# Side-chain replacements in a nanobody against a Musa protein

The starting design is a nanobody that rests its CDR3 loop on a mostly helical surface of the target, a Musa sequence annotated as angiotensin-converting enzyme 2 and possibly a single domain of that protein.

Starting nanobody: QVQLQESGGGLVQAGESLRLSCAASGGTFSTKAMGWFRQAPGKEREFVASIILDDGSTYAMDFVKGRFTISRDNSKNTLYLQMNSLKPEDTAVYYCAASKFLTKPLFEKFVNYWGQGTQVTVSS

Target: MGESSSSASYIRTVQHLIEQCLLFRMSKEECMEALAKHADIKSVITSTVWKELEKENGEFFQAYMKEQEEKAMEVEAAQRMQKILTELASKDYDKEE

Backbone model:
């Protein structure tokens, strides 16, 4: 494609790739890293296009970010429980906490 | 916001053709893609075909490729699905869908607006 039309095509390609990341339930940061590593797209470009998608799709991204936050909280709770169980299995209780 | 009205469904015999229409009205400026889904009795709704409004590019699932053609009349804000060589397994309620996303195929989670559906019944 010519240089004058390639910017719009490039931005559409970046958006398409971000949408694939959304299908895989990736965070914004994970998406930026993946596109940089696998598609040679600068993180600032990914971040800019992500922000534009958020502006156009507020309700979708509100639900998406909430789902991401809930997933992170579940992971944190599981990690905390595992740490507690490991401590119970391997040590005496005369330490505080 | 965006309203979608399907028409053109009906009863046909295997091998015949049918053309579905979907009239779009309301705030369509942010819509990036439109498409068709179908839901057979007792099955999950499945994607059939889509068109990207900006460049007119289309995508159709393999189970309908070569038989169904999606198209759009920009002057009337109308989406079409031309269905040729219909088979009994094409029997379903067909839904028009509109999305603010560019994905191909168009995933149900990305659909912003749905029509009410039109019944297509293909008898053997």
């Amino acid at each position: 494609m010519g240089e004058s039309s390639s910017s719009a095509s490039y931005i559409r390609t970046v958006q398409h790739l971000i949408e694939q990341c959304l299908l895989f339930r990736m965070s914004k940061e994970e998406c930026m890293e993946a596109l940089a590593k696998h598609a040679d797209i600068k993180s600032v470009i990914t971040s800019t296009v992500w922000k534009e998608l958020e502006k156009e799709n507020g309700e979708f991204f509100q639900a998406y970010m909430k789902e991401q936050e809930e997933k992170a909280m579940e992971v944190e709770a599981a990690q905390r429980m595992q740490k507690i169980l490991t401590e119970l299995a391997s040590k005496d209780y005369d330490k505080e906490e | 916001q965006v309203q979608l009205q399907e028409s053109g469904g009906g009863l046909v015999q295997a091998g015949e053709s049918l053309r579905l229409s979907c009239a779009a009205s309301g705030g369509t400026f942010s819509t990036k893609a439109m498409g068709w889904f179908r839901q057979a009795p007792g099955k999950e709704r499945e994607f059939v075909a889509s068109i990207i409004l900006d460049d007119g590019s289309t995508y159709a699932m393999d189970f309908v490729k070569g038989r169904f053609t999606i198209s759009r009349d920009n002057s009337k804000n109308t989406l079409y699905l031309q269905m040729n060589s219909l088979k009994p397994e094409d029997t379903a309620v067909y839904y028009c869908a509109a999305s603010k996303f560019l994905t191909k195929p168009l995933f149900e989670k990305f659909v912003n607006y749905w029509g009410q559906g039109t019944q297509v019944t293909v008898s053997s």

With each chain numbered sequentially, binder Phe101 lies against target Glu19, Asn57 and Phe60, and binder Lys100 against Asn57. Binder Leu102 meets target Arg12 and Gln15, and both Leu102 and Thr103 form backbone hydrogen bonds to target Glu19. Binder Phe107 and Phe110 together cover the target's hydrophobic Leu22, Leu23 and Phe60.

All structures and outcomes here are computed; none is measured. Each round makes replacements in the baseline, the best binder so far.

1. What follows from p.Lys104Glu + p.Phe110Leu, where Lys104 grazes target His16 and Phe110 rests on target Leu22, Leu23 and Phe60? Predicted affinity increases, and this becomes the baseline. Leu110 keeps the same partners, suggesting that a smaller hydrophobic side chain suffices, while Glu104 makes no lasting contact. Binder Lys32 gains a salt bridge to target Glu56 and binder Phe101 reaches target Leu22, although Leu102 leaves target Gln15 and Thr103 loses its hydrogen bond. Neither replacement can be credited alone.

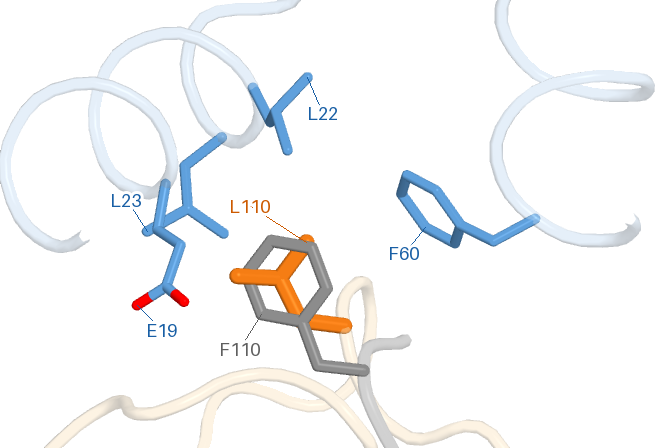
Binder p.Phe110Leu, old side chain gray and new one orange, with target Glu19, Leu22, Leu23 and Phe60 in blue. Only one of the repeated predictions is pictured each time, with dashes for its possible hydrogen bonds; the text follows the consensus of the predictions, so the two can differ.

2. Binder Ser30 has no regular partner, and Phe107 leans on target Leu23; how does p.Ser30Lys + p.Phe107Ile fare? Predicted binding is sharply reduced, so the baseline stands. No reliable complex emerges from which to read contacts. Branched isoleucine may cover Leu23 less well than a flat ring, but the added charge could also matter.

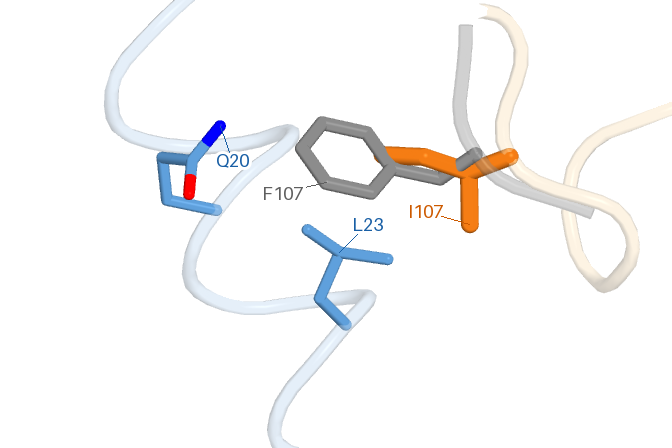
Binder p.Phe107Ile beside target Gln20 and Leu23.

3. What does p.Leu102Val + p.Asn112Arg do, given that Leu102 contacts target Arg12 and Glu19, and Asn112 hydrogen-bonds to target Asn57? The pair is predicted to be very harmful and is dropped. The nanobody cannot be placed with confidence. Valine may be too short to fill leucine's space, and arginine too long to preserve asparagine's bond.

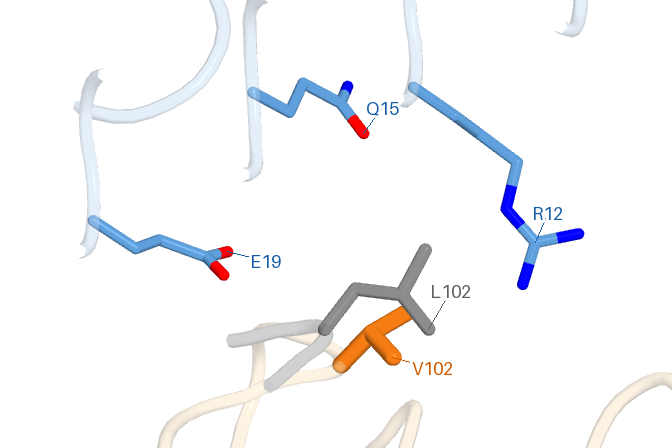
Binder p.Leu102Val, laid onto the baseline pose, with target Arg12, Gln15 and Glu19.

4. Binder Thr103 touches target Glu19, while Lys109 sits near the similarly charged target Arg25; what comes of p.Thr103Gly + p.Lys109Arg? Predicted binding is improved, and both are carried forward. Gly103 restores the backbone hydrogen bond to Glu19, perhaps because glycine frees the loop to adjust. Arg109 lies against Arg25, hydrogen-bonds to the backbone of target Leu22 and forms a salt bridge with target Glu67, so its broad guanidinium group plausibly offsets the repulsion. Binder Lys100 also bonds to the backbone of target Glu56, and Leu102 regains target Gln15.

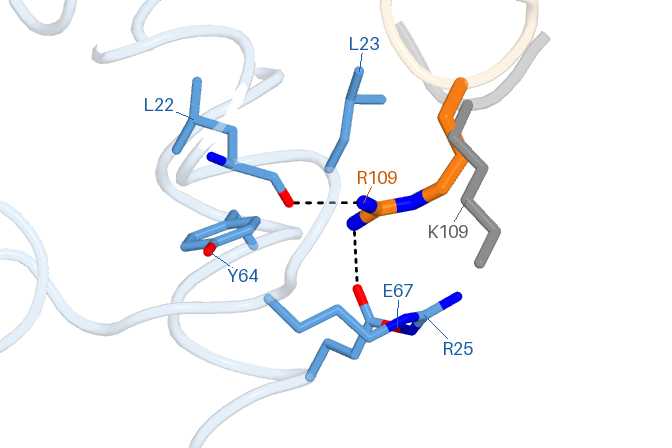
Binder p.Lys109Arg among target Leu22, Leu23, Arg25, Tyr64 and Glu67.

5. How does the design respond to p.Ile52Glu + p.Phe101Tyr, when Ile52 only brushes target Arg12 and Phe101 nestles among target Glu19, Leu22, Asn57, Phe60 and Phe61? It is far less likely to bind, by the model, and is set aside. No dependable pose is found. Tyrosine's hydroxyl may be hard to bury in this largely hydrophobic site, though Glu52 may contribute.

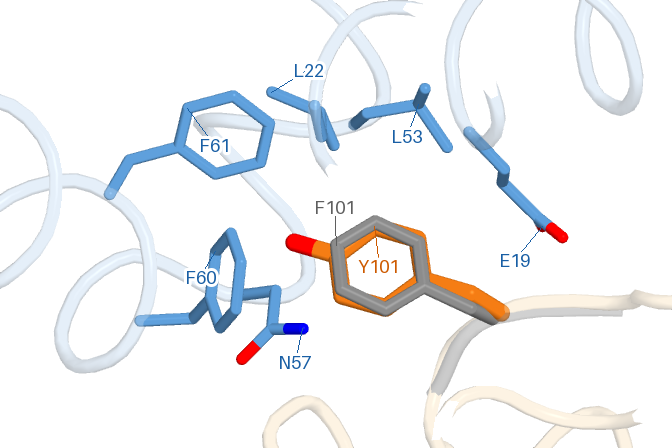
Binder p.Phe101Tyr, overlaid on the baseline pose, with target Glu19, Leu22, Leu53, Asn57, Phe60 and Phe61.

6. Binder Asp55 forms a salt bridge with target Arg12, and Ser57 has no steady partner; what is the effect of p.Asp55Gln + p.Ser57Glu? Predicted binding is essentially unchanged, and the baseline is kept. Gln55 only skims Arg12, and Glu57 finds no lasting contact. This particular salt bridge seems dispensable, perhaps because water competes for the charges.

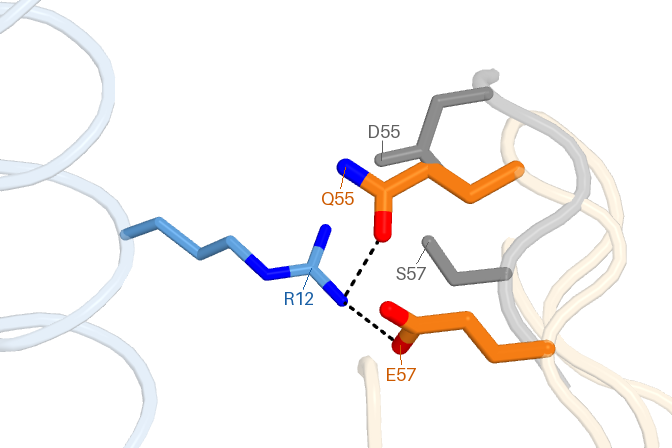
Binder p.Asp55Gln + p.Ser57Glu with target Arg12.

7. What happens with p.Lys32Arg + p.Lys100Thr + p.Arg109Val, where Lys32 pairs with target Glu56, Lys100 contacts target Glu56 and Asn57, and Arg109 engages target Leu22, Arg25 and Glu67? Predicted affinity decreases steeply, and none is retained. The placement becomes uncertain. Threonine and valine probably cannot span the distances that the long, charged side chains bridge.

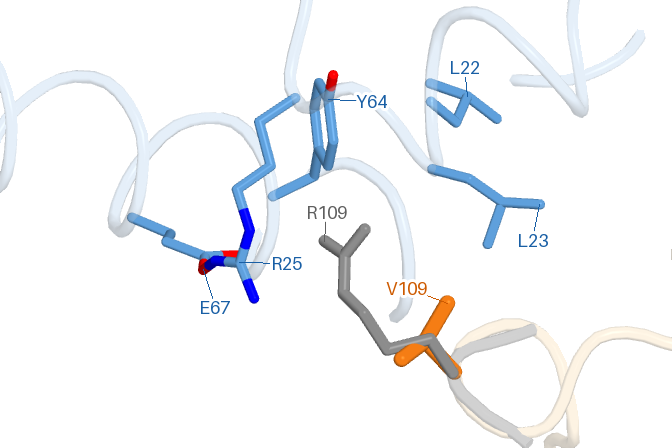
Binder p.Arg109Val, set on the baseline pose, with target Leu22, Leu23, Arg25, Tyr64 and Glu67.

8. Binder Phe29 has no stable contact, Lys32 pairs with target Glu56, and Ile52 grazes target Arg12; where does p.Phe29Ser + p.Lys32Arg + p.Ile52Tyr lead? The combination is predicted to be helpful and becomes the baseline. Ser29 and Tyr52 make no steady contact, and Arg32 gives up the salt bridge to sit near the positive Arg12. Binder Leu102 now also presses on target Glu19, while Leu110 leaves target Phe60. These contacts do not explain the gain.

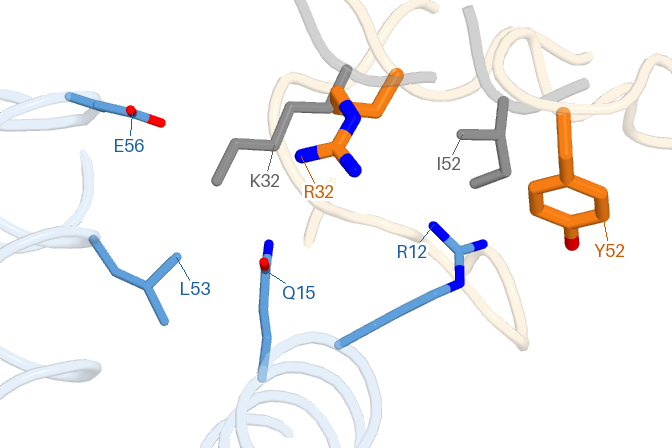
Binder p.Lys32Arg + p.Ile52Tyr with target Arg12, Gln15, Leu53 and Glu56.

9. What about p.Arg109Ala + p.Asn112Arg, with Arg109 contacting target Arg25 and Glu67, and Asn112 bonded to target Asn57? By the model, this variant is much less likely to bind, and it is discarded. It has no trustworthy pose. Alanine cannot keep the Glu67 salt bridge, but Arg112 also appears in round 3, so either could be responsible.

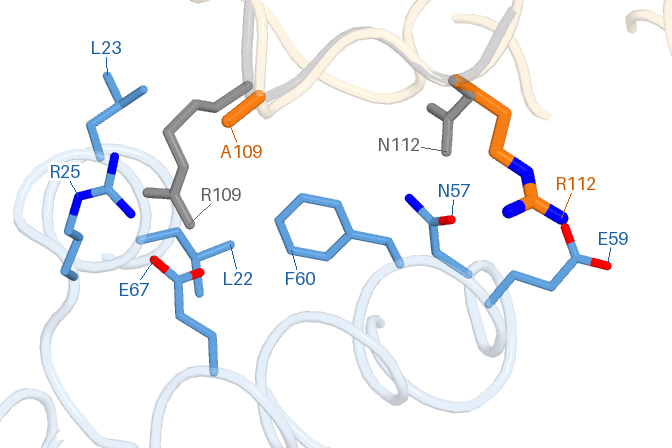
Binder p.Arg109Ala + p.Asn112Arg, laid onto the baseline pose, with target residues including Arg25, Asn57, Glu59 and Glu67.

10. Binder Leu102 now spans target Arg12, Gln15, His16 and Glu19, and Leu110 touches target Leu23; how does p.Leu102Ser + p.Leu110Phe turn out? Predicted binding is greatly reduced, leaving the baseline in place. No convincing complex is modelled. Since the starting design accommodates Phe110, the likelier cause is trading leucine's broad nonpolar surface for a small, polar serine.

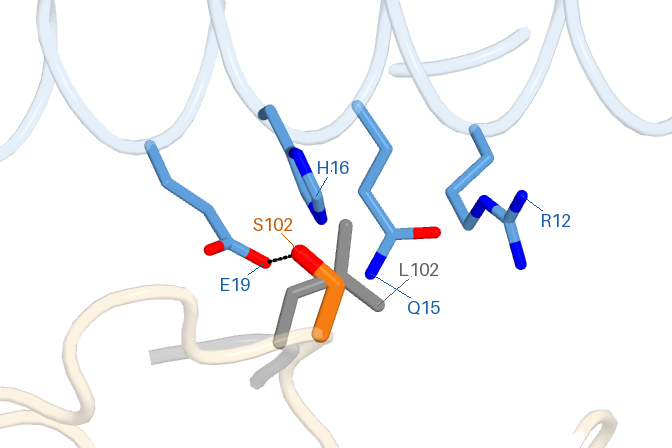
Binder p.Leu102Ser beside target Arg12, Gln15, His16 and Glu19.

11. What results from p.Arg32Gln + p.Gly103Phe, given that Arg32 lies near target Arg12 and the Gly103 backbone bonds to target Glu19? A large decrease in predicted affinity rules the pair out. The binding position is unresolved. Glutamine would remove a charge repulsion, so suspicion falls more on phenylalanine, whose bulk may push the loop away from Glu19.

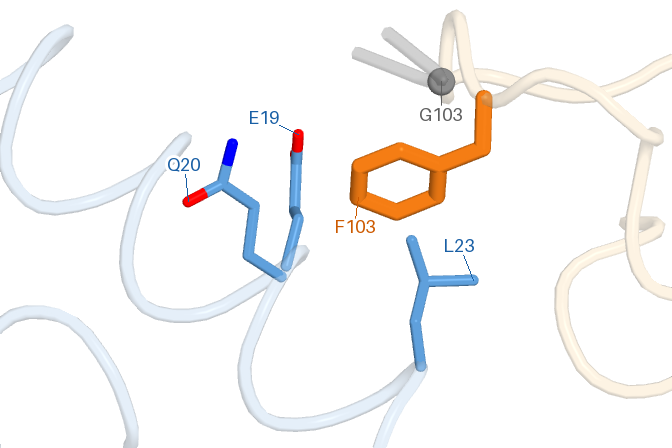
Binder p.Gly103Phe with target Glu19, Gln20 and Leu23.

12. Binder Asp54 forms a salt bridge with target Arg12, Lys100 contacts target Glu56 and Asn57, and Phe101 fills the site beside target Phe60 and Phe61; what does p.Asp54Gly + p.Lys100Trp + p.Phe101Tyr bring? The set is predicted to be severely harmful and is not kept. Without a reliable pose, the lost negative charge, the bulky tryptophan and the added hydroxyl all remain possible causes.

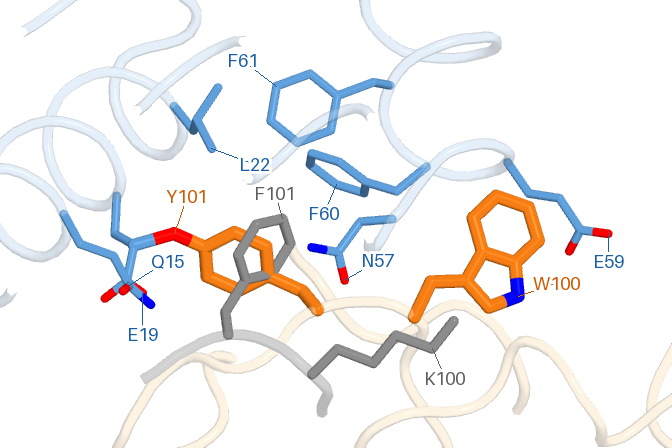
Binder p.Lys100Trp + p.Phe101Tyr among target residues including Glu19, Leu22, Asn57, Phe60 and Phe61.

13. How does p.Arg109Thr + p.Leu110Thr compare, when Arg109 meets target Arg25 and Glu67, and Leu110 rests on target Leu23? Binding is far less likely, by the model, so the baseline holds. The nanobody finds no well-defined position. Threonine lacks arginine's charge and reach and is more polar than leucine, which could undo both the salt bridge and the hydrophobic contact.

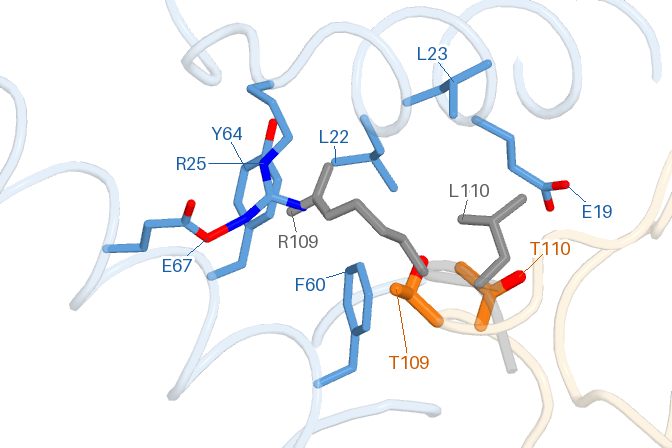
Binder p.Arg109Thr + p.Leu110Thr with target residues including Leu22, Leu23, Arg25, Phe60 and Glu67.

14. Binder Phe101 sits against target Leu22, Phe60 and their neighbours, and Gly103 bonds to target Glu19; what follows from p.Phe101Thr + p.Gly103Asn? Predicted affinity decreases greatly, and both are dropped. No secure pose is obtained. Threonine would probably leave the ring's space unfilled, and asparagine may restrict the backbone near Glu19.

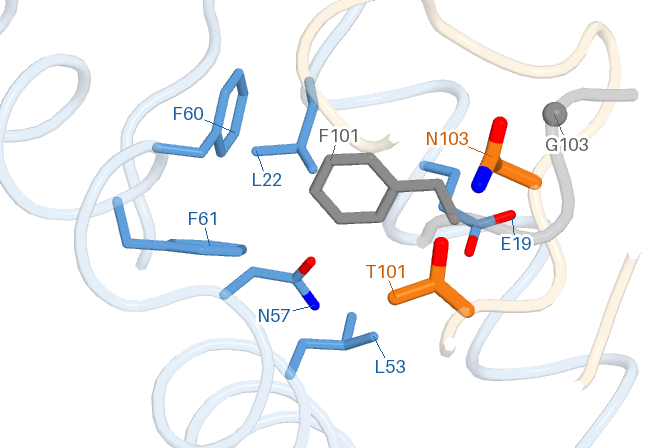
Binder p.Phe101Thr + p.Gly103Asn with target Glu19, Leu22, Leu53, Asn57, Phe60 and Phe61.

15. What does p.Leu102Ile + p.Pro105Gln do, where Leu102 lies along target Arg12, Gln15, His16 and Glu19, and Pro105 just reaches target Gln20? Predicted binding is strongly reduced, and the baseline stays. Ile102 keeps Arg12, Gln15 and the backbone bond, but no longer fits against His16 or Glu19, and Gln105 has no steady partner. Binder Asp54 loses its bridge to target Arg12 and Lys100 its bond to target Glu56, although Leu110 regains target Phe60 and Arg32 escapes the nearby like charge. Isoleucine's different branching, or the loss of proline's rigidity, may shift the loop.

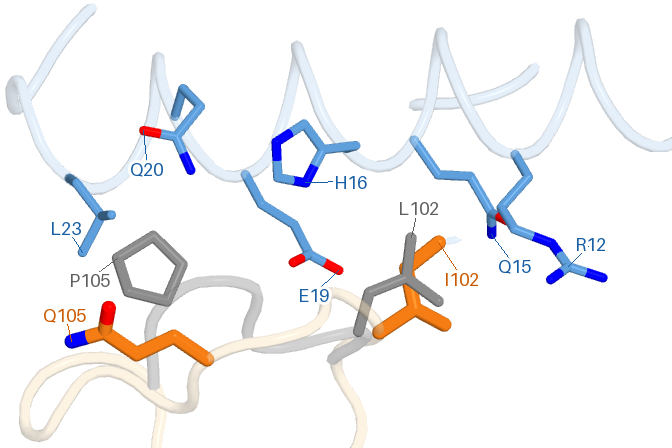
Binder p.Leu102Ile + p.Pro105Gln with target Arg12, Gln15, His16, Glu19, Gln20 and Leu23.

16. With binder Asp54 paired to target Arg12 and Phe101 seated by target Leu22, Phe60 and Phe61, how does p.Asp54Ser + p.Phe101Tyr fare? It is predicted to be highly harmful and is left behind. No confident placement results. Every variant carrying Tyr101 fares badly, which points to the hydroxyl, but it is never tested alone and losing Asp54 may also count.

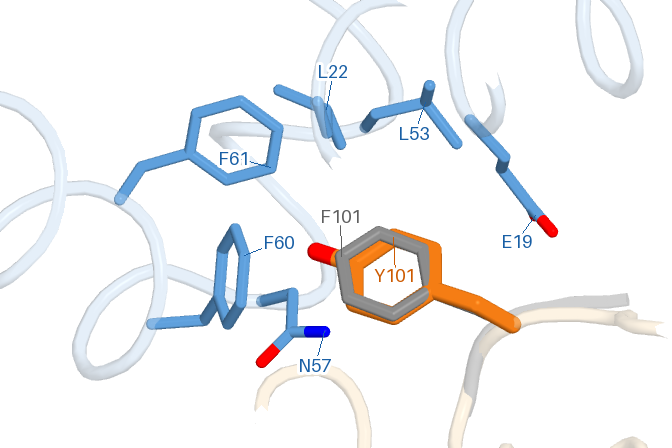
Binder p.Phe101Tyr, superimposed on the baseline pose, with target Glu19, Leu22, Leu53, Asn57, Phe60 and Phe61.

The best design overall is the baseline from round 8, carrying p.Phe29Ser + p.Lys32Arg + p.Ile52Tyr + p.Thr103Gly + p.Lys104Glu + p.Lys109Arg + p.Phe110Leu. Its predicted binding is greatly improved over the start, and its interface is modelled with moderate confidence.

Final nanobody: QVQLQESGGGLVQAGESLRLSCAASGGTSSTRAMGWFRQAPGKEREFVASIYLDDGSTYAMDFVKGRFTISRDNSKNTLYLQMNSLKPEDTAVYYCAASKFLGEPLFERLVNYWGQGTQVTVSS

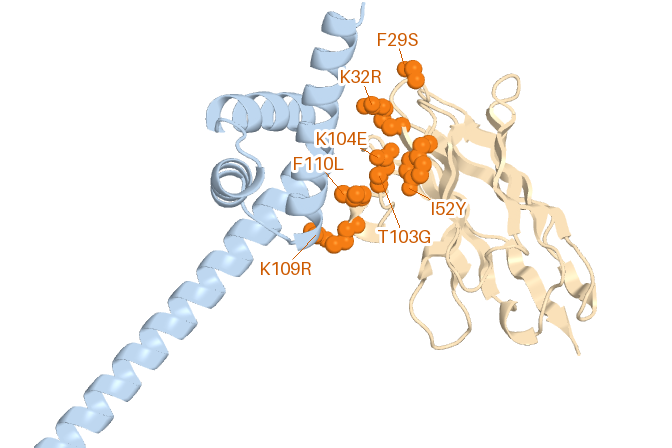
The whole final complex, target pale blue and binder pale orange, with side chains that differ from the start as orange spheres.

Against this target, the predictions favor a CDR3 with a hydrophobic centre: phenylalanine at 101 beside target Leu22, Phe60 and Phe61, leucine at 102 along the target helix from Arg12 to Glu19, and Phe107 and Leu110 over target Leu23. Glycine suits position 103, where the binder's backbone bonds to target Glu19.

Around that centre, they favor polar side chains with suitable reach: binder Arg109 for target Glu67, Lys100 for the backbone of target Glu56, and Asn112 for target Asn57. Binder Asp54 and Glu104 both pair with target Arg12 in the final model, whereas Asp55 appears expendable.

The predictions disfavor variants with hydroxyl-bearing residues at 101, shorter or differently branched ones at 102 or 107, phenylalanine or asparagine at 103, short side chains at 109, or arginine at 112. Because these replacements always come with others, each individual preference remains an inference.